Client: The target is pyrimidine/purine nucleoside phosphorylase from the Patescibacteria group: MKHNIYSSGGVQNIEFTDNQSDKSVGVVDPGSYTFTTEREETVQCLTGSLEINNNQCLPGQKVVIPKGESFTISAKEASSYLCLYK

The starting nanobody, numbered sequentially, is: QVQLQESGGGLVQAGGSLRLTCALSERFLGKYVVGWFRQPPGKEREFVASLWTSGGITHYTDSVKGRFTISRDNAENTLYLQMNSLKTEDTAVYYCAAKESRFHVMIDDMDYWGQGTQVTVSS

In silico complex, binder last:
Amino acid sequence: MKHNIYSSGGVQNIEFTDNQSDKSVGVVDPGSYTFTTEREETVQCLTGSLEINNNQCLPGQKVVIPKGESFTISAKEASSYLCLYK
Amino acid sequence: QVQLQESGGGLVQAGGSLRLTCALSERFLGKYVVGWFRQPPGKEREFVASLWTSGGITHYTDSVKGRFTISRDNAENTLYLQMNSLKTEDTAVYYCAAKESRFHVMIDDMDYWGQGTQVTVSS
Repeated sequence: MKHNIYSSGGVQNIEFTDNQSDKSVGVVDPGSYTFTTEREETVQCLTGSLEINNNQCLPGQKVVIPKGESFTISAKEASSYLCLYK
Repeated sequence: QVQLQESGGGLVQAGGSLRLTCALSERFLGKYVVGWFRQPPGKEREFVASLWTSGGITHYTDSVKGRFTISRDNAENTLYLQMNSLKTEDTAVYYCAAKESRFHVMIDDMDYWGQGTQVTVSS
């Protein structure tokens, strides 16, 4: 698995693959962070409070990122997420 | 080791066109995102455009959509930025950059960067 550290530690995630799919689990400090992807992603908030492309994403809620879209994750408090890749 | 070198910058009048070229030291096969960034005078470097090498998926910042086109020539191992309808606010040092990944990537957190080429758009 791979550990990524972005924005001087303001965004960190761990990328991994099980037998079925690629995944990442991440943590974010307060801020706004823009990502690019070529894959469809489901981003689920685990703790804290997120906004994804200006849509609220509270713990347990999910936002689907269509294949080939860039997106922004914003947090007003320390937050965490699960990302599923298709 | 990946090395990147930009060329094609210069002075151009507003409404004009330029094509920037980025020579890549090795052929990217599969799982890279490559892109163009710019640093306007006195400002932080900002995202312009990206291209995912495996699927050809592209993204653009809003201010350049419809005016700039990112493309790639696999045979020449070269990345291009075609810039049309240039505006004075496009004045910046332009950088090419790359990162290996099959996951999402933070748009401005690339692993490899070129030295930059100056683009100046006069009125």

Consultant: All structures and binding changes here are computed predictions, unconfirmed by measurement.

Client: Does Val33Asn give the target a stronger partner?

Consultant: No, a far weaker one is predicted. The binder's Val33, in CDR1, only grazes target Thr36, and with asparagine no reliable pose emerges. So slight a contact cannot explain the loss; perhaps valine supports the binding loops.

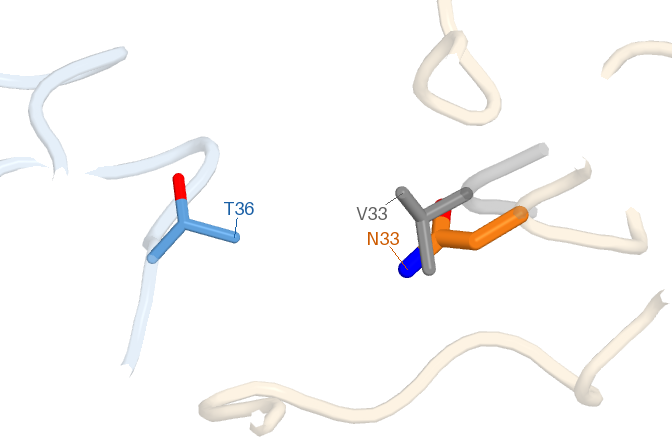
Val33Asn near target Thr36, with the old side chain gray, the new one orange and target residues blue. Here and below, any dashes link polar atoms that lie close in one sampled model; a bond that most other predictions lack is treated as absent in the text.

Client: Evaluate Arg102Asn + Phe103His.

Consultant: It probably underperforms the starting design by a wide margin. In CDR3, Arg102 forms a salt bridge with target Asp22, while Phe103 rests against target Glu15, Asp22 and Tyr85. The variant cannot be placed with confidence, and either swap could be responsible.

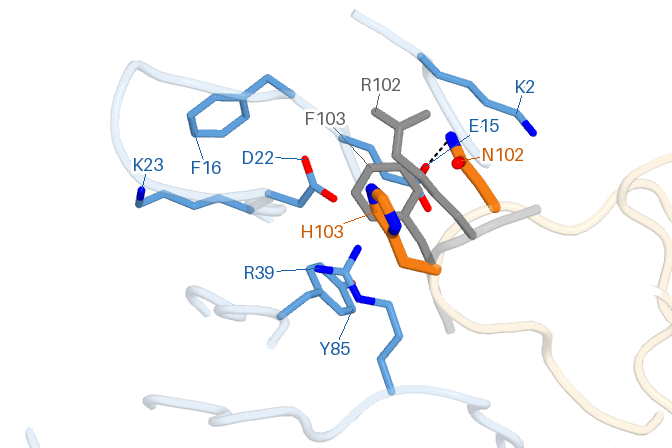
Arg102Asn + Phe103His near target Glu15, Asp22, Arg39 and Tyr85.

Client: How does Ser101Lys + Asp109Glu look?

Consultant: Promising: predicted binding improves. In CDR3, Ser101 hardly reaches target Glu15, whereas Lys101 forms a salt bridge with target Glu38. Glu109 keeps aspartate's contact with target Tyr6 and adds a hydrogen bond to the target's Ser7 backbone. Longer reach may help at either position, and both swaps enter the working design.

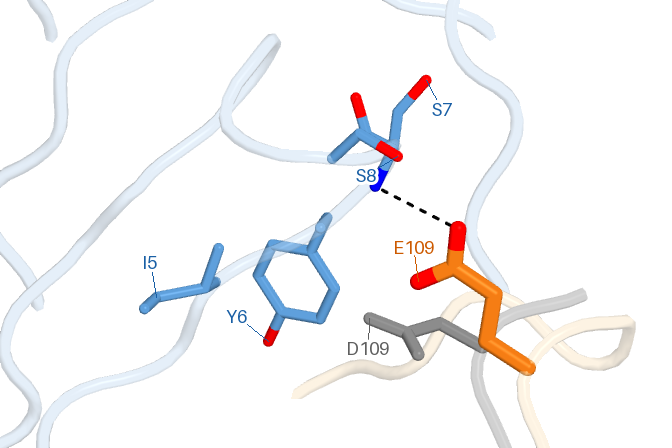
Asp109Glu near target Tyr6 and Ser7.

Client: Tell me whether Met106Ala gains or loses affinity.

Consultant: Neither; computed affinity is about unchanged. Met106 in CDR3 lies against target Tyr6, Ser7, Tyr33 and Phe35. Alanine still touches Tyr6 and Phe35, which may suffice. Methionine stays.

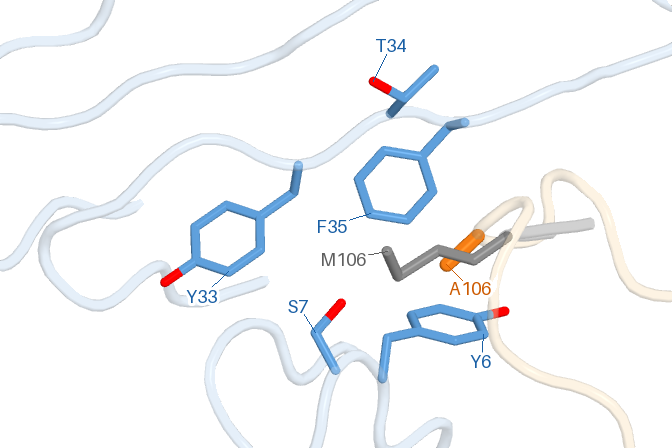
Met106Ala near target Tyr6, Tyr33 and Phe35.

Client: Does Ser54Phe + His59Leu compromise binding?

Consultant: Yes, severely, in the prediction. In CDR2, Ser54 hydrogen-bonds to target Glu38, while phenylalanine finds no lasting contact. Leu59 still touches target Thr36 but lacks histidine's hydrogen bond to the target's Gly68 backbone. Either polar loss could matter.

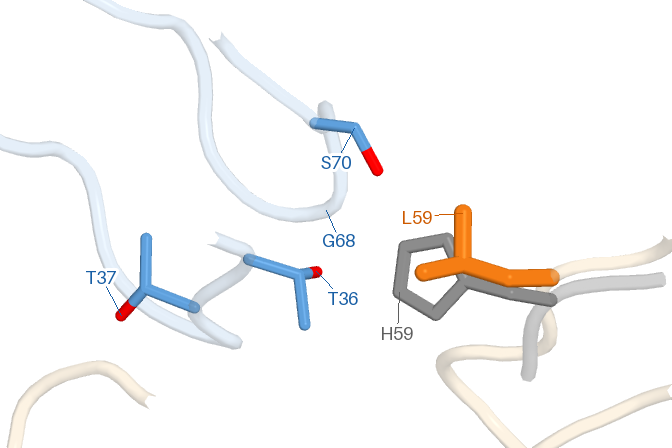
His59Leu near target Thr36 and Gly68.

Client: Could you check whether Gly55Ser + Met106Leu makes a stronger partner?

Consultant: Yes, a stronger one is expected. Gly55 in CDR2 bonds to target Glu38 through its backbone; serine, which brings a hydroxyl, both hydrogen-bonds and nestles against it. Leu106 touches the same largely aromatic patch as methionine. Their shares of the gain are unclear, and both join the working design.

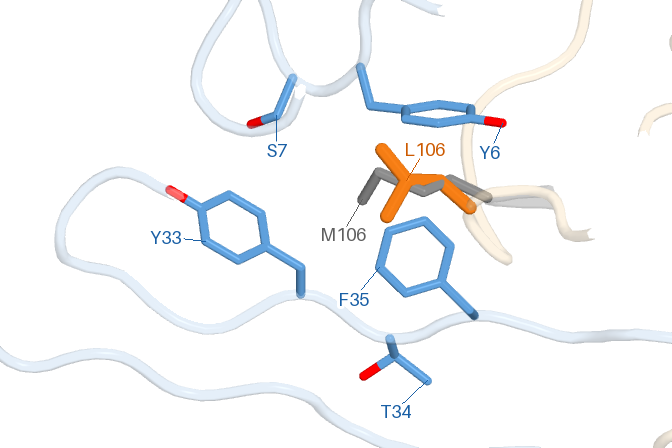
Met106Leu near target Tyr6, Tyr33 and Phe35.

Client: Evaluate Phe103Tyr + His104Phe.

Consultant: It probably underperforms the working design. Tyr103 keeps phenylalanine's contacts. Its CDR3 neighbor His104 hydrogen-bonds to target Asn13, Glu41 and Tyr85, whereas Phe104 sits among the target's aromatic rings without those bonds. That suggests the pocket prefers a polar ring, though neither swap is isolated.

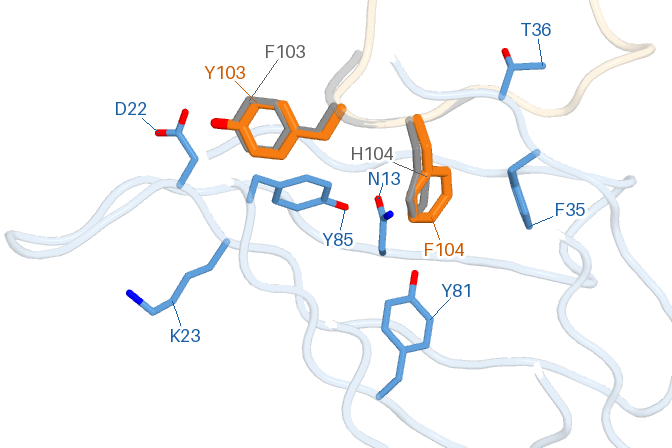
Phe103Tyr + His104Phe near target Asn13, Asp22, Phe35 and Tyr85.

Client: How does Trp52Val look?

Consultant: Poor; modelled binding deteriorates sharply. Trp52 in CDR2 spans target Thr36, Thr37 and Glu38 and hydrogen-bonds to Thr36. Valine yields no credible pose, plausibly because it offers neither the broad ring nor its hydrogen-bond donor.

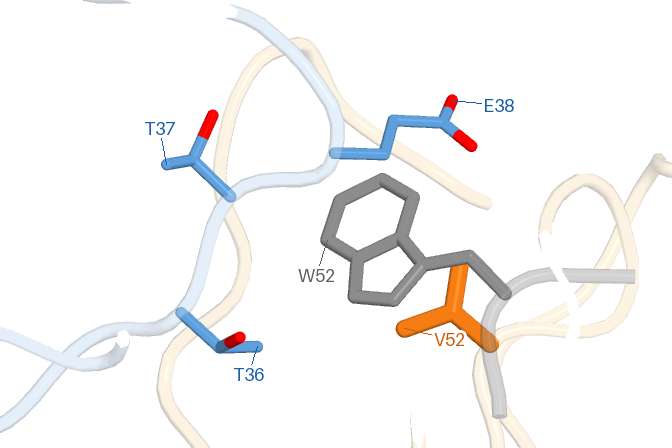
Trp52Val near target Thr36, Thr37 and Glu38.

Client: Does Leu106Ala + Glu109Asp gain or lose affinity?

Consultant: Neither; predicted affinity is about level. Ala106 gives up target Ser7 and Tyr33, and Asp109 touches target Tyr6 instead of bonding to Ser7. The binder's Asp108 picks up a hydrogen bond to that serine, possibly compensating. Neither swap is kept.

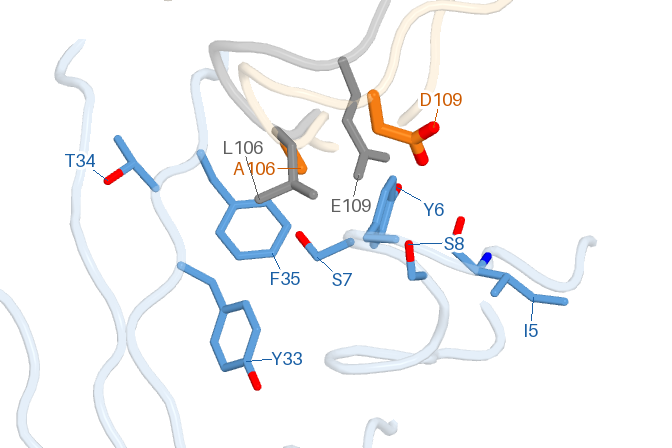
Leu106Ala + Glu109Asp near target Tyr6, Ser7, Tyr33 and Phe35.

Client: Does Lys101Tyr + Val105Ser compromise binding?

Consultant: Yes, a large loss is predicted, with no dependable pose. Tyrosine cannot reproduce Lys101's salt bridge to target Glu38. Val105 in CDR3 pairs backbone to backbone with target Thr36, and serine may hold that strand-like shape less well. The two effects cannot be separated.

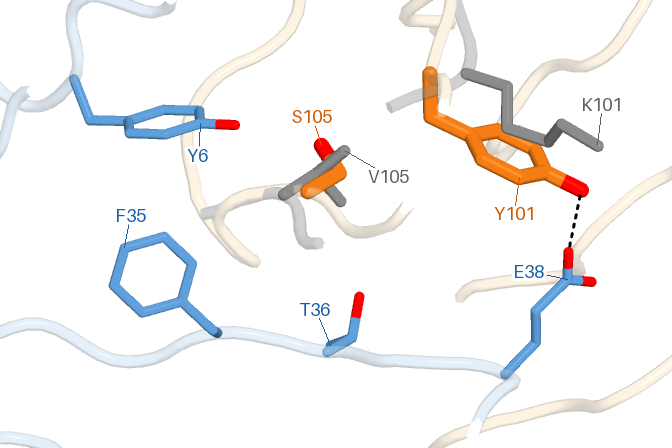
Lys101Tyr + Val105Ser near target Thr36 and Glu38.

Client: Does Ile57Thr give the target a stronger partner?

Consultant: No, an equivalent one is predicted. Both side chains at this CDR2 position touch target Glu38, and threonine also meets target Gly68 without evident benefit. Isoleucine stays.

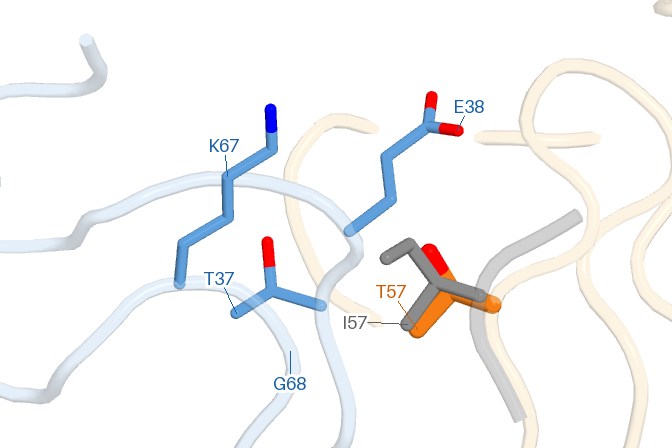
Ile57Thr near target Glu38 and Gly68.

Client: Evaluate Lys101Ser + Leu106Ala.

Consultant: It probably falls short of the working design. Ser101 loses the salt bridge to target Glu38, and Ala106 loses target Ser7 and Tyr33. Since alanine is tolerated there in earlier variants, the missing charge is the likelier cause.

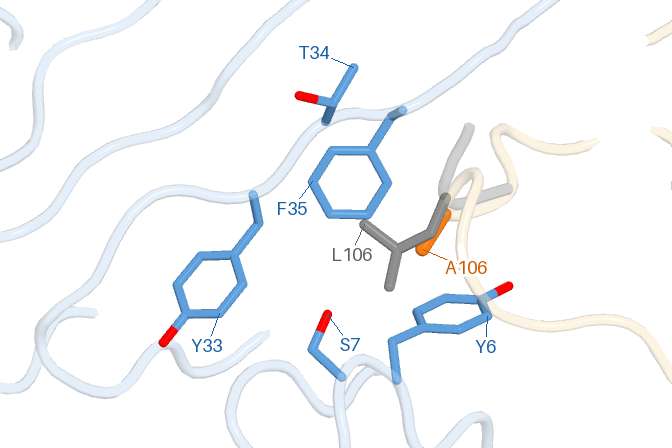
Leu106Ala near target Tyr6, Ser7, Tyr33 and Phe35.

Client: How does Met110Tyr look?

Consultant: Promising: computed binding improves. Neither residue at this CDR3 position holds a stable contact with the target, so direct contacts don't explain it. The binder's His104 gains contact with target Phe71, hinting at a shift in the loop. Tyr110 joins the working design.

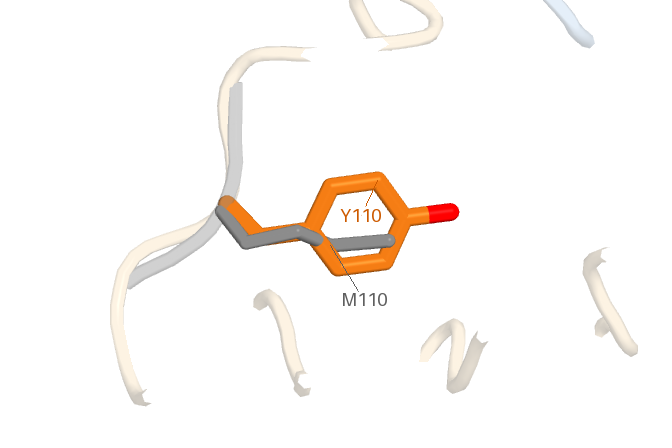
Met110Tyr, with no target residue close enough to draw.

Client: Tell me whether Leu106Asn gains or loses affinity.

Consultant: It loses predicted affinity. Asparagine hydrogen-bonds to target Ser7 and still touches Phe35, but gives up leucine's packing against target Tyr6 and Tyr33. With methionine, leucine and alanine all accepted, nonpolar character seems to matter more than size.

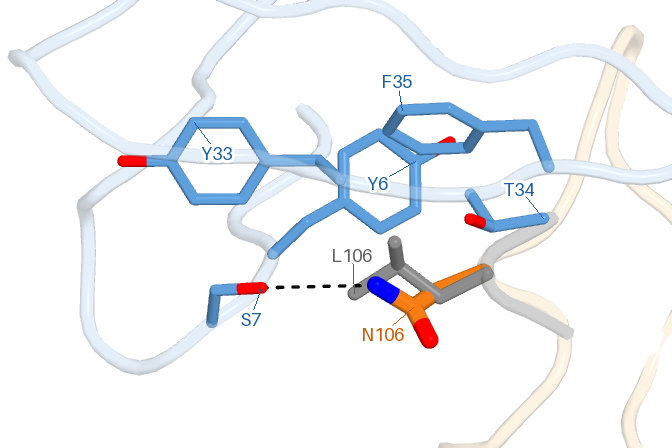
Leu106Asn near target Tyr6, Ser7, Tyr33 and Phe35.

Client: Does His59Arg compromise binding?

Consultant: Yes, it is expected to. The binder's His59 now touches target Thr36, Glu69 and Ser70 and bonds to the Thr37 backbone. Arginine engages only Ser70, and the binder's Trp52 loses its hydrogen bond to target Thr36. A long, charged side chain may fit poorly here.

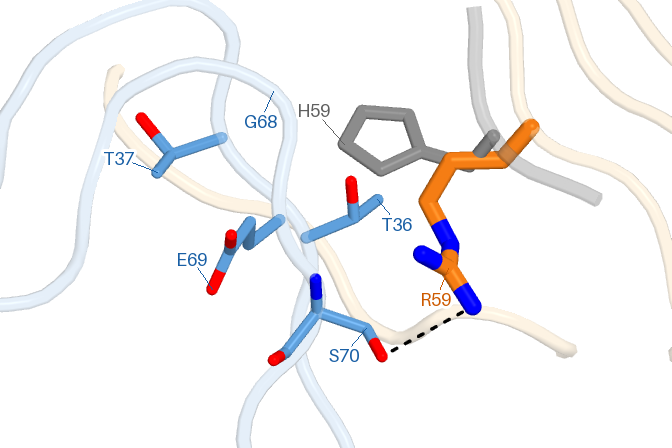
His59Arg near target Thr36, Thr37, Glu69 and Ser70.

Client: Could you check whether Ser55Lys + Ile107Thr makes a stronger partner?

Consultant: No, a weaker one, as modelled. Lys55 keeps contact with target Glu38 but brings positive charge near target Arg39, and the binder's Ser54 loses its bond to that glutamate. Thr107 in CDR3 keeps backbone pairing with target Thr34 and adds a hydrogen bond there, but trades target Thr36 for Phe35. Repulsion or altered packing could be responsible.

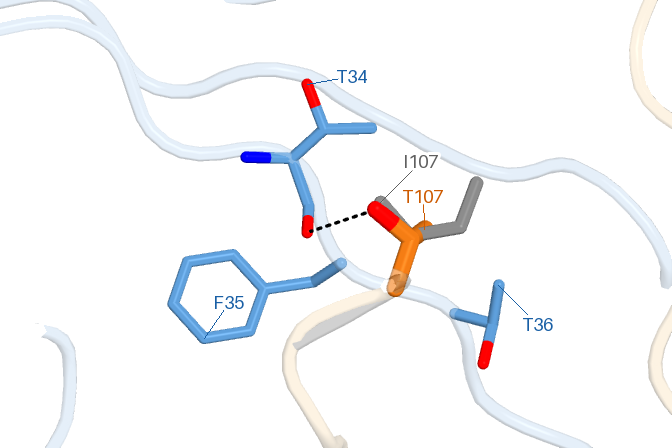
Ile107Thr near target Thr34, Phe35 and Thr36.

Client: Evaluate His59Leu alone.

Consultant: It probably matches the working design, so histidine stays. Leucine retains only target Thr36, the contact arginine loses, suggesting that this packing matters more than histidine's hydrogen bond. It also points to Ser54Phe as the damaging half of the earlier pair, although the background differs.

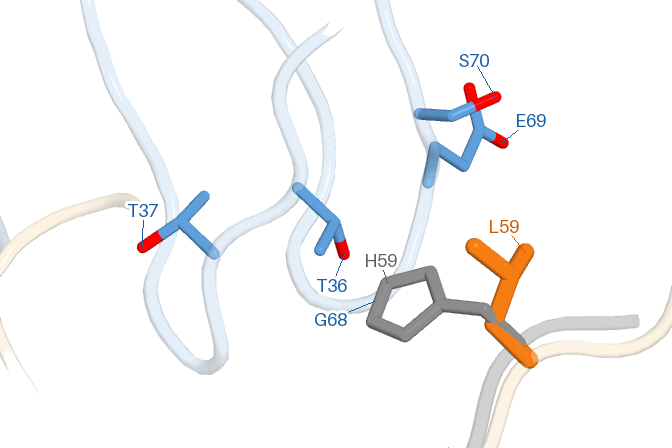
His59Leu near target Thr36, Thr37, Glu69 and Ser70.

Client: Which design comes out best overall?

Consultant: The one carrying Gly55Ser + Ser101Lys + Met106Leu + Asp109Glu + Met110Tyr, predicted to bind far better than the start, with a confidently modelled interface: QVQLQESGGGLVQAGGSLRLTCALSERFLGKYVVGWFRQPPGKEREFVASLWTSSGITHYTDSVKGRFTISRDNAENTLYLQMNSLKTEDTAVYYCAAKEKRFHVLIDEYDYWGQGTQVTVSS

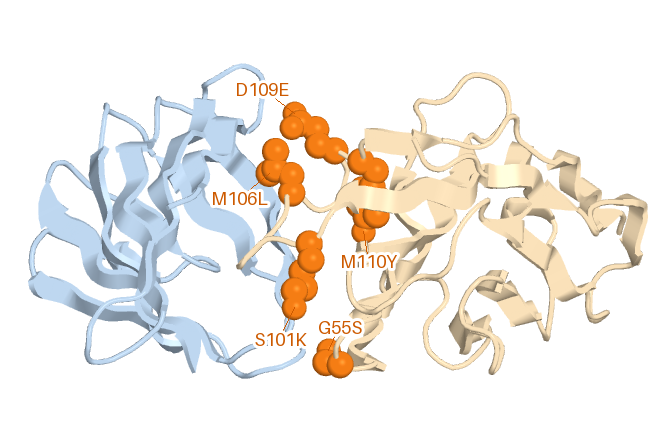
The final complex, with the target pale blue, the binder pale orange and side chains that differ from the start as orange spheres.

Client: What does this target want from a binder?

Consultant: The predictions favor a grip on the target's stretch from Thr34 to Glu38. The binder's Val105 and Ile107 pair with its backbone, and the large ring of Trp52 covers it. Target Glu38 appears to want a positive partner at binder position 101 and small hydrogen-bonding residues at 54 and 55.

Elsewhere on the binder, they favor keeping Arg102 and Phe103, a polar ring at 104, a nonpolar side chain at 106, and histidine or leucine at 59. Val33 and Tyr110 are preferred despite little or no target contact, while 57 and 109 seem more forgiving.

They argue against shrinking Trp52, asparagine at 33 or 106, and arginine at 59. Less certainly, since the evidence comes from paired swaps, they disfavor bulk at 54, lysine at 55, small polar residues at 105 or 107, and losing the charge at 101.